# Antibody variants against a PepSY domain-containing protein

Our target is a PepSY domain-containing protein from Comamonadaceae: MKTLTASRLATAALLALGACSSAFAHGKVECPEHPKAEWRPHTELQQKLEKEGWVVRRMEKTPTCYEVYAKDPQGKRIEAFFDPKTFERVEER

Our starting antibody Fv, numbered sequentially along each chain, is: VH: QVQLVQSGAEVKKPGASVKVSCKASGYSDNFQRINWVRQAPRQGLEWMGMIAFDFGRTRYAQKFKDRVTMTRDTSTSTVYMELSSLRSEDTAVYYCARVEYLDYYGDIREYWGQGTLVTVSS VL: DIVMTQTPLSLSVTPGQPASISCRSSESLLQGFGPNYLYWYLHKPGQPPQLLIYLVSNRYSGVPDRFSGSGSGTDFTLKISRVEAEDVGVYYCMQNTGFIGTFGGGTKVEIK

Here is the predicted structure of the unmutated complex.
Amino acid sequence: MKTLTASRLATAALLALGACSSAFAHGKVECPEHPKAEWRPHTELQQKLEKEGWVVRRMEKTPTCYEVYAKDPQGKRIEAFFDPKTFERVEER
Amino acid sequence: QVQLVQSGAEVKKPGASVKVSCKASGYSDNFQRINWVRQAPRQGLEWMGMIAFDFGRTRYAQKFKDRVTMTRDTSTSTVYMELSSLRSEDTAVYYCARVEYLDYYGDIREYWGQGTLVTVSS
Amino acid sequence: DIVMTQTPLSLSVTPGQPASISCRSSESLLQGFGPNYLYWYLHKPGQPPQLLIYLVSNRYSGVPDRFSGSGSGTDFTLKISRVEAEDVGVYYCMQNTGFIGTFGGGTKVEIK
Repeated sequence: MKTLTASRLATAALLALGACSSAFAHGKVECPEHPKAEWRPHTELQQKLEKEGWVVRRMEKTPTCYEVYAKDPQGKRIEAFFDPKTFERVEER
Repeated sequence: QVQLVQSGAEVKKPGASVKVSCKASGYSDNFQRINWVRQAPRQGLEWMGMIAFDFGRTRYAQKFKDRVTMTRDTSTSTVYMELSSLRSEDTAVYYCARVEYLDYYGDIREYWGQGTLVTVSS
Repeated sequence: DIVMTQTPLSLSVTPGQPASISCRSSESLLQGFGPNYLYWYLHKPGQPPQLLIYLVSNRYSGVPDRFSGSGSGTDFTLKISRVEAEDVGVYYCMQNTGFIGTFGGGTKVEIK
């Protein structure tokens, strides 16, 4: 007799609830999903942006993006989101 | 040089809403986060949420997320915290606090409003 | 939200003696990509909270050097090397990893 199912049901329910709780922020931004192993180190993104003339003030992650608060090369205060694998900027929709 | 001035004390009935304002004076070229913190009588400090002044992005504590709304008016350098469906346990002093980020290494400046007493009673 | 657990709940200290306050987070604060965003505040009745220590161990402007902070990850400590009468109040740790803040429950410090 096999009793397999309890952990699958609990896992599915938790994942669904977790997804719902993260669904809405100010101007939700979603980057392409990548496995965490494919995320490049955030320090590489910071270094890339600084070489491009950005002044990075704080960096955080969302479920799918790197979130960056910085001054851009023109000194404009910027909130920006980047794909953690490609480092391409993702626009807020 | 930066000064935060909050709106005056309020008395509310259960079920009502309250909107507290926090006006900044003085200029800053730094990123600003406005936090809202309250303290009920004989209780600890509670973080309620924050708003990024330049961008309007908000984060709310899980406890308050269904009842709190934070907004800002950049033309008047004012932020607002609105708490709905008030209960007696929402009686507290409500503080706004402005955090300015000075560099990547985490150096900051922090400024507090004077506090706003909200009393919820029938 | 990350839960901050503070111990002890209160301290009664002979003037001039040391005090130590512990704060433990439910999740590592290192997940935030920068330094640990961990802060210590002193709150006295009738006043706004005062920032003492930012980023675990940096004293805020005007804070006496008898205050020091240490720790990493999940375990943090505020030490007062010699408690003075002006140090009476309630101490709070606070973190804001991912811009979601939480305070510890507070530690009341009194002079005996």

Nothing here is measured; every structure and every outcome is a computed prediction.

## Round 1: heavy-chain F31P + R59A

If we apply heavy-chain F31P + R59A, binding is predicted to go down. In the starting design, heavy-chain F31 in CDR-H1 rests against target R57, Y69, A70 and R77, while heavy-chain R59 in CDR-H2 forms a salt bridge with target E67.

The variant cannot be placed reliably, so we reason from chemistry. Proline removes an aromatic ring and constrains the backbone, and alanine cannot pair with an acid. Either could hurt. The start remains our working design.

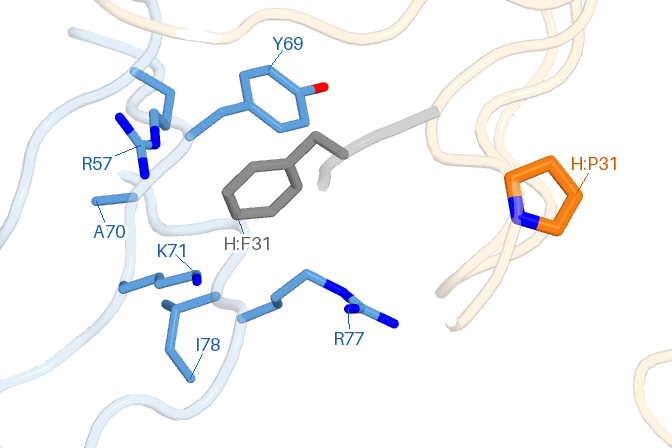
Heavy-chain F31P is overlaid on the earlier pose near target R57, Y69 and R77, with the old side chain gray, the new one orange and target residues blue. In every panel, a dashed line is a polar contact in that particular model; a bond that most other predictions lack is treated as absent in the text.

## Round 2: heavy-chain R57Q + D103Y

Against the target, heavy-chain R57Q + D103Y is predicted to perform worse than the working design. Heavy-chain R57 forms salt bridges with target E67, E79 and E92 and lies against F81. Heavy-chain D103, in CDR-H3, only grazes target R57.

We have no dependable structure for the variant. A neutral glutamine facing that acidic patch is the natural suspect, although the tyrosine may contribute.

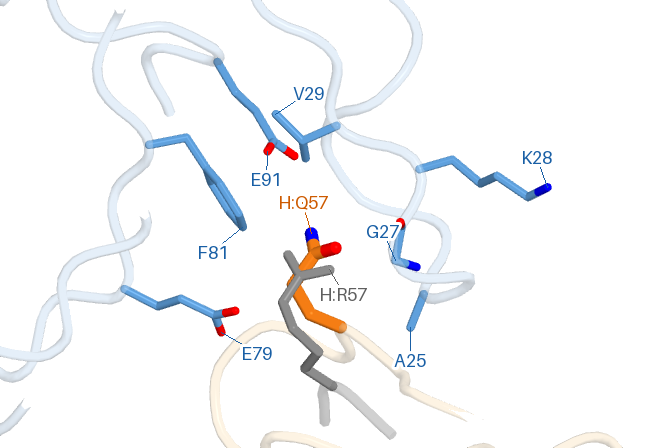
Heavy-chain R57Q is shown near target K28, E79 and F81.

## Round 3: heavy-chain D54R + D103Y

When heavy-chain D54R + D103Y is applied, predicted binding weakens sharply. Heavy-chain D54 normally forms a salt bridge with target R77, so arginine would set one positive charge against another. Repulsion is plausible, but the new geometry is uncertain, and we cannot separate it from the added bulk at the peripheral heavy-chain position 103.

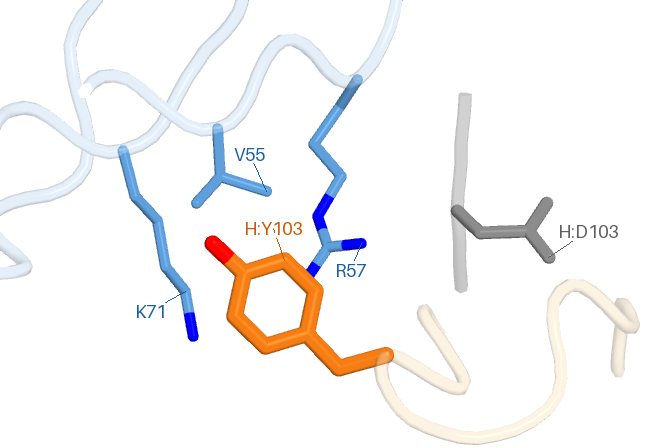
Heavy-chain D103Y is overlaid on the earlier pose beside target V55, R57 and K71.

## Round 4: heavy-chain R33I

The binder bearing heavy-chain R33I is predicted to stick to the target far better than the working design. The arginine, in CDR-H1, leans on target Y69, whereas isoleucine makes no consistent contact.

Look elsewhere, and heavy-chain Y101 now packs against target R58, while light-chain Q31 gains a backbone hydrogen bond to target K61. In exchange, heavy-chain D29 loses its backbone hydrogen bond to target R77, and heavy-chain F31 loses its packing with target A70 and R77.

That trade does not obviously explain so large a gain. Perhaps it helps to remove a positive charge facing a surface rich in arginine. We carry this mutation forward.

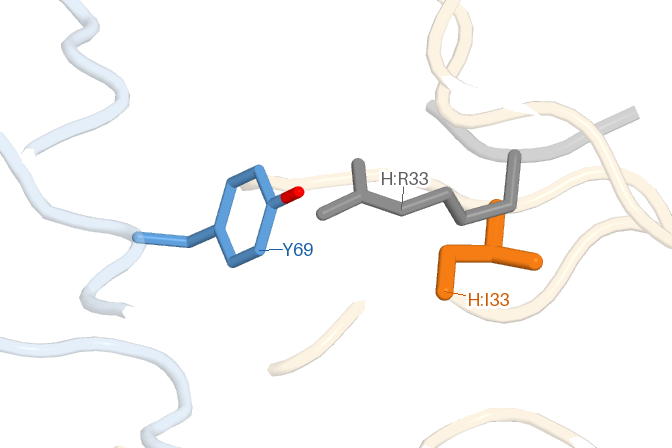
Heavy-chain R33I is shown with target Y69.

## Round 5: heavy-chain F55R + light-chain F99W

If you make heavy-chain F55R + light-chain F99W, predicted binding goes down. Heavy-chain F55 lies across target Y69, R77, I78 and E79. Arginine keeps only E79 among these and adds a salt bridge to target E92, while heavy-chain D54 ends up near the like charge of target E79.

In CDR-L3, tryptophan touches the same target residues as light-chain F99: R58, E60 and Y69. The cost could come from lost packing or from the larger ring, and we keep neither mutation.

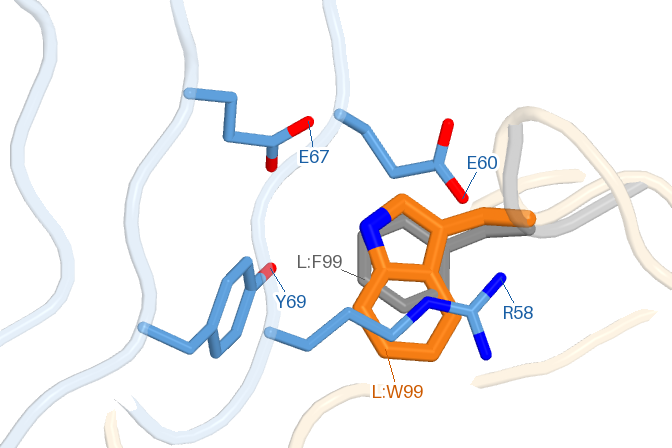
Light-chain F99W is shown near target R58, E60 and Y69, with the old binder overlaid on the new pose.

## Round 6: light-chain N96D

The light-chain N96D variant shows essentially unchanged predicted binding. This CDR-L3 position keeps its backbone hydrogen bond to target R58, and its side-chain hydrogen bond becomes a salt bridge. The added attraction may be offset by the cost of stripping water from a charge. We stay with asparagine.

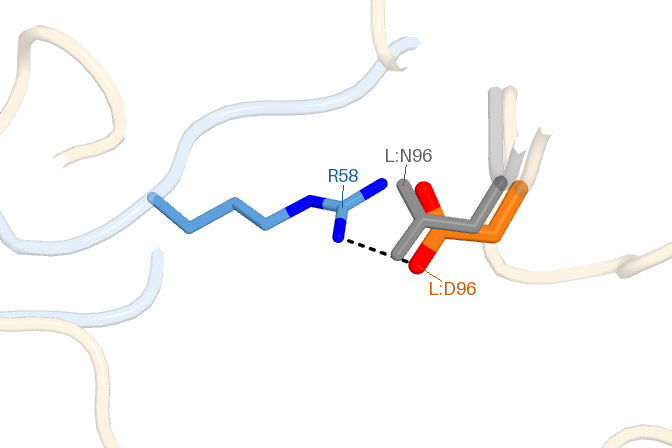
Light-chain N96D is shown beside target R58.

## Round 7: heavy-chain Y104D + light-chain F99R

If we apply heavy-chain Y104D + light-chain F99R, binding is expected to fall steeply. Heavy-chain Y104 packs against target Q46, V56 and M59, hydrogen-bonds to H42 and pairs backbone to backbone with V56. Light-chain F99 covers target R58, E60 and Y69.

Both rings give way to charges, and no trustworthy pose emerges. Lost packing and an arginine placed beside target R58 are both plausible causes.

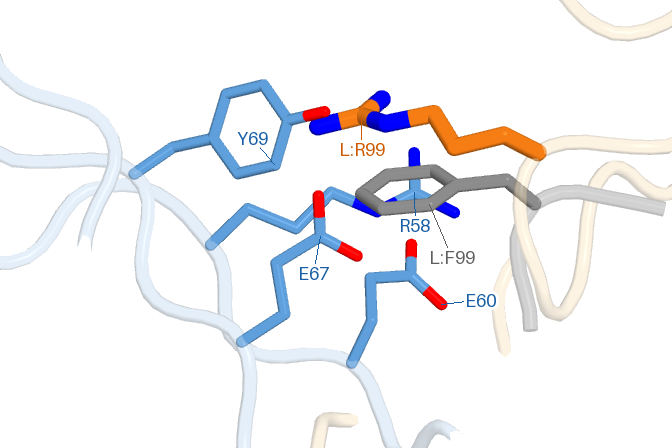
Light-chain F99R is shown with target R58, E60, E67 and Y69.

## Round 8: heavy-chain I33F + light-chain F33T

Against the target, heavy-chain I33F + light-chain F33T is predicted to perform better than the working design. The new heavy-chain phenylalanine reaches target Y69, as the original arginine does, but without a charge. Heavy-chain D29 and F31 recover the contacts lost in round 4, although heavy-chain D54 stops packing against target R77.

In CDR-L1, the smaller threonine still touches target H42 and K61 but gives up Y66. Uncharged packing on target Y69 is an appealing explanation, yet we can only credit the pair. Both mutations enter the working design.

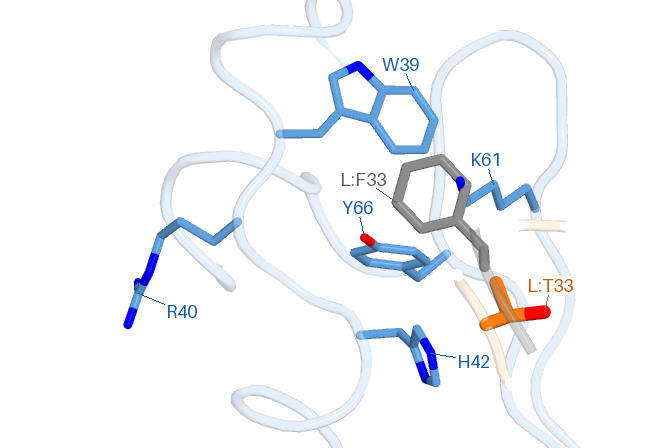
Light-chain F33T is shown near target H42, K61 and Y66.

## Round 9: heavy-chain Y104V + light-chain N96S

When heavy-chain Y104V + light-chain N96S is applied, binding is expected to persist about unchanged. Valine keeps the packing with target Q46 and V56 and the backbone pairing, but loses target H42 and M59. Serine retains only the backbone hydrogen bond to target R58. The lost side-chain contacts therefore seem dispensable here, and the working design stands.

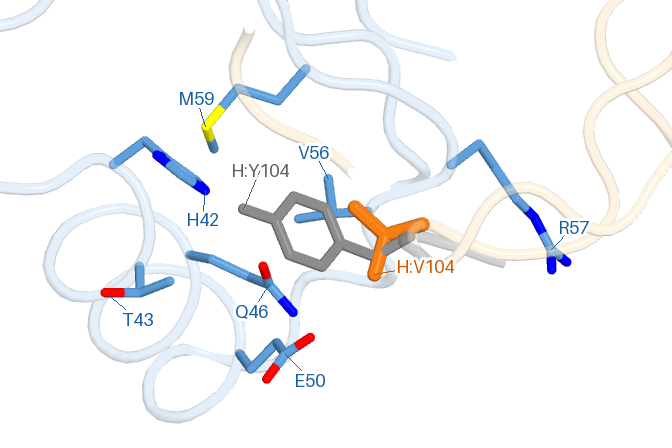
Heavy-chain Y104V is shown among target H42, Q46, V56 and M59.

## Round 10: heavy-chain F55R

The binder bearing heavy-chain F55R is predicted to stick about as well as the working design. Again arginine trades packing with target Y69, R77 and I78 for a salt bridge to E92, and heavy-chain D54 sits close to target E79. Contacts with target H26 disappear, while heavy-chain F31 picks up target I78.

Gains and losses seem to cancel, so we keep phenylalanine. This casts some suspicion on the tryptophan in round 5, though the working design has since changed.

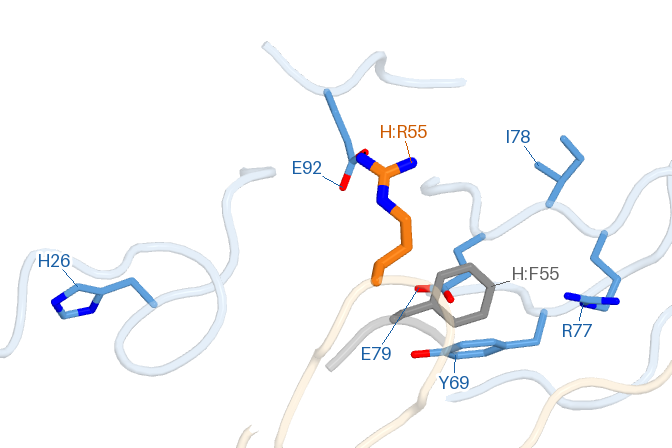
Heavy-chain F55R is shown with target Y69, R77, E79 and E92.

## Round 11: heavy-chain D103Q + light-chain T33Q

If you make heavy-chain D103Q + light-chain T33Q, predicted binding stays put. Heavy-chain position 103 only brushes the target either way. The light-chain glutamine gives up threonine's packing with target H42 and K61 and merely skims H42 and T43.

Meanwhile, heavy-chain Y104 loses its backbone pairing but gains packing with target R57 and R58, and heavy-chain Y105 reaches target H42. These shifts may compensate for the losses. Neither mutation is carried forward.

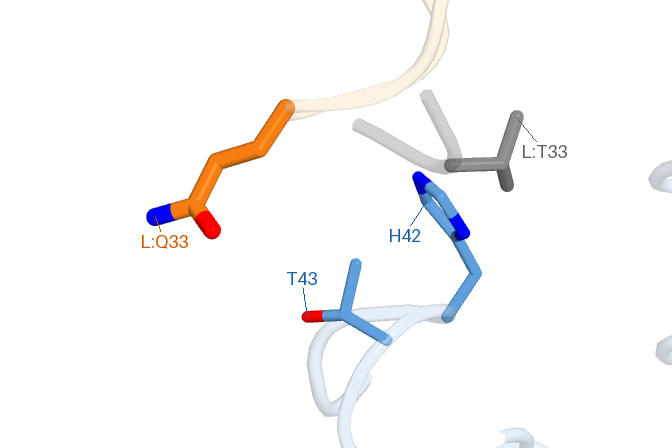
Light-chain T33Q is shown near target H42 and T43, with the old binder overlaid on the new pose.

## Round 12: light-chain Y37L

The light-chain Y37L variant shows about the same computed binding. The tyrosine, in CDR-L1, rests on target R58, while leucine hardly reaches R58 or E60. Light-chain N96 also loses a hydrogen bond to target R58. The ring apparently contributes little, but leucine offers no advantage, so we leave it out.

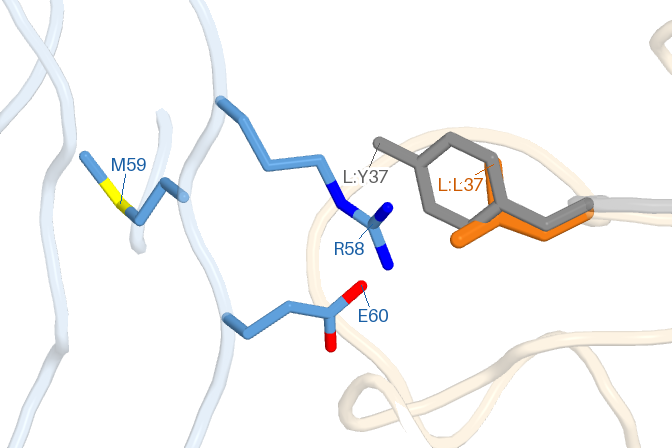
Light-chain Y37L is shown beside target R58, M59 and E60.

## Round 13: heavy-chain Y101L + light-chain Y37R

If we apply heavy-chain Y101L + light-chain Y37R, binding is predicted to go up. In CDR-H3, leucine preserves the packing against target R57 and R58, without tyrosine's hydrogen bond to R58. The light-chain arginine still lies against target R58 and adds a salt bridge to target E60.

That bridge may outweigh both the nearby like charge of target R58 and the hydrogen bonds lost elsewhere to target H26, H42 and R77. Neither mutation is tested alone, however. We carry both forward.

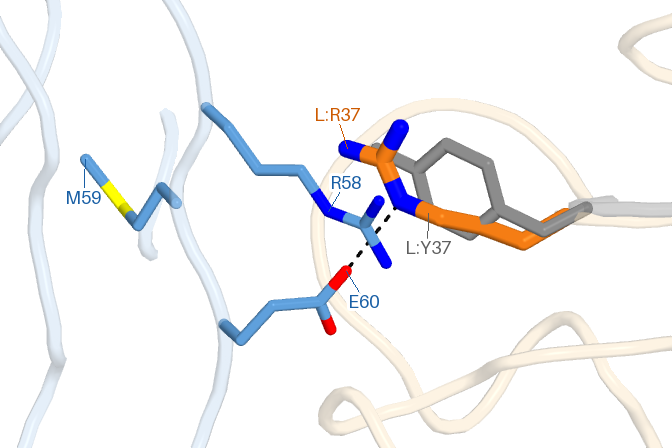
Light-chain Y37R is shown beside target R58, M59 and E60.

## Round 14: heavy-chain F55M

Against the target, heavy-chain F55M is predicted to perform worse than the working design. Methionine touches target E79 but loses Y69, R77 and I78. Recall that arginine gives up the same packing and holds level in round 10. The likely difference is its salt bridge to target E92, which methionine cannot supply.

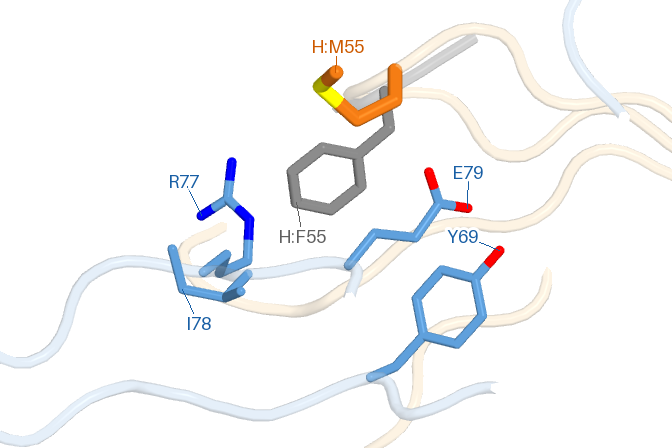
Heavy-chain F55M is shown with target Y69, R77, I78 and E79.

## Round 15: heavy-chain D29W + D54Y

When heavy-chain D29W + D54Y is applied, modelled binding weakens greatly. Heavy-chain D29 forms salt bridges with target K71 and R77, and heavy-chain D54 also pairs with target R77. The variant's placement is unresolved, but bulky neutral rings cannot preserve those charge pairs and may crowd the site. We cannot say which mutation costs more.

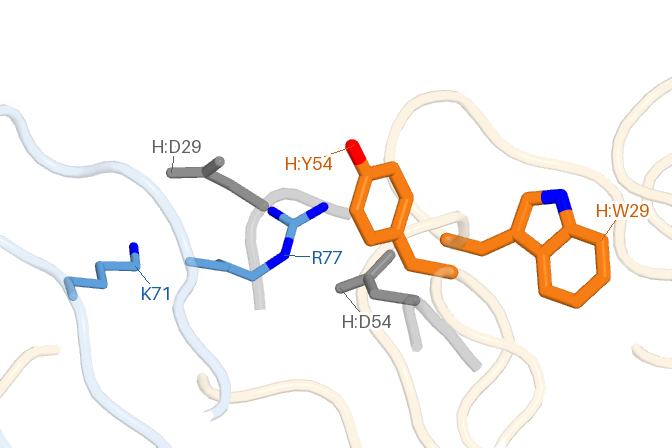
Heavy-chain D29W + D54Y is overlaid on the earlier pose near target K71 and R77.

## Round 16: heavy-chain L102H + light-chain F99T

The binder bearing heavy-chain L102H + light-chain F99T is predicted to stick far worse than the working design. Histidine gains a backbone hydrogen bond to target R57, which leucine scarcely touches. But where light-chain F99 spans target R58, E60, E67 and Y69, threonine reaches only E60.

The binder also shifts. The heavy chain gains contacts with target R58 and E67, while light-chain T33 loses target Y66, and light-chain R37 and N96 lose contacts with target R58. The missing ring may be an anchor, although histidine could share the blame.

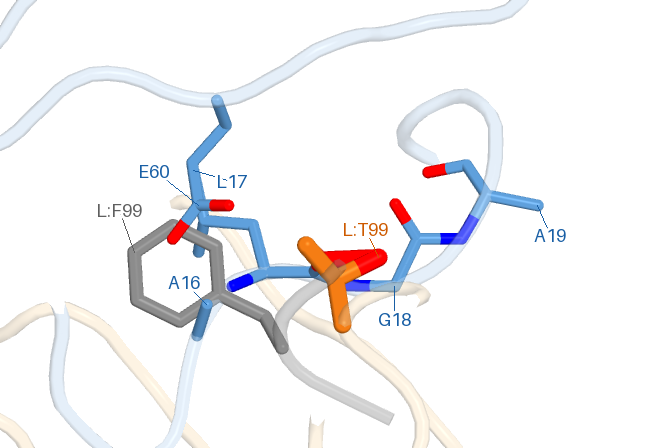
Light-chain F99T is shown near target L17, A19 and E60, with the old binder overlaid on the new pose.

## Round 17: heavy-chain R57K + Y104V

The heavy-chain R57K + Y104V variant shows reduced predicted binding. Lysine keeps the packing with target E79 and F81 and the salt bridge to E92, and also touches G27, but it loses the bridge to E79. Valine settles against target V56, which tyrosine now only grazes.

Since valine is tolerated in round 9, suspicion falls on lysine, whose compact charged tip spans neighboring acids less readily than arginine's.

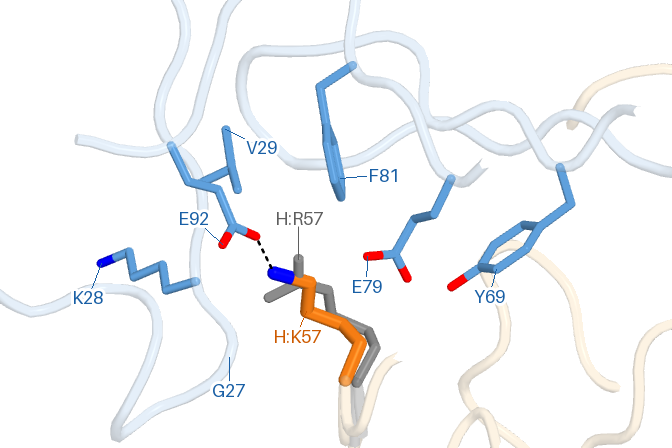
Heavy-chain R57K is shown with target G27, E79, F81 and E92.

## What this target wants

The best design overall comes from round 13 and is predicted to bind far better than the start. It carries heavy-chain R33F + Y101L and light-chain F33T + Y37R.

Its sequence is: VH: QVQLVQSGAEVKKPGASVKVSCKASGYSDNFQFINWVRQAPRQGLEWMGMIAFDFGRTRYAQKFKDRVTMTRDTSTSTVYMELSSLRSEDTAVYYCARVELLDYYGDIREYWGQGTLVTVSS VL: DIVMTQTPLSLSVTPGQPASISCRSSESLLQGTGPNRLYWYLHKPGQPPQLLIYLVSNRYSGVPDRFSGSGSGTDFTLKISRVEAEDVGVYYCMQNTGFIGTFGGGTKVEIK

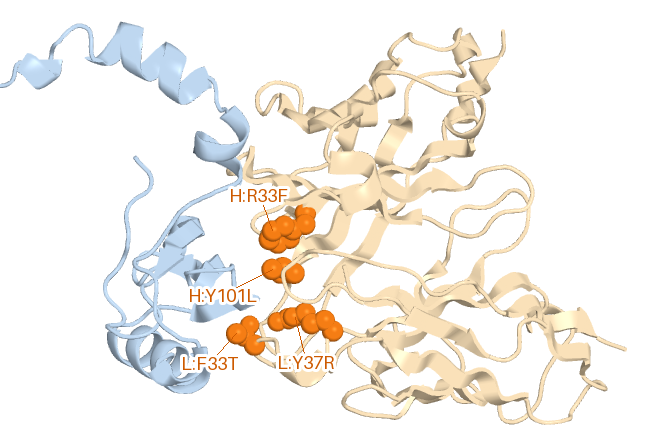
The final complex shows the target in pale blue and the binder in pale orange, with side chains that differ from the start as orange spheres.

The predictions favor aromatic packing around target Y69, supplied by phenylalanines at heavy-chain 31, 33 and 55 and light-chain 99. They also favor matching charges patch by patch: heavy-chain D29 and D54 for the basic patch at target K71 and R77, heavy-chain R57 for target E79 and E92, heavy-chain R59 for target E67, and light-chain R37 for target E60. Leucine at heavy-chain 101 and a small polar threonine at light-chain 33 fit alongside these. Much of this rests on paired mutations, so individual contributions remain inferences.

There appears to be latitude at light-chain 96 and some at heavy-chain 103 and 104. The predictions argue against arginine at heavy-chain 33, against disturbing the matched charges, and against removing a central ring without a compensating interaction.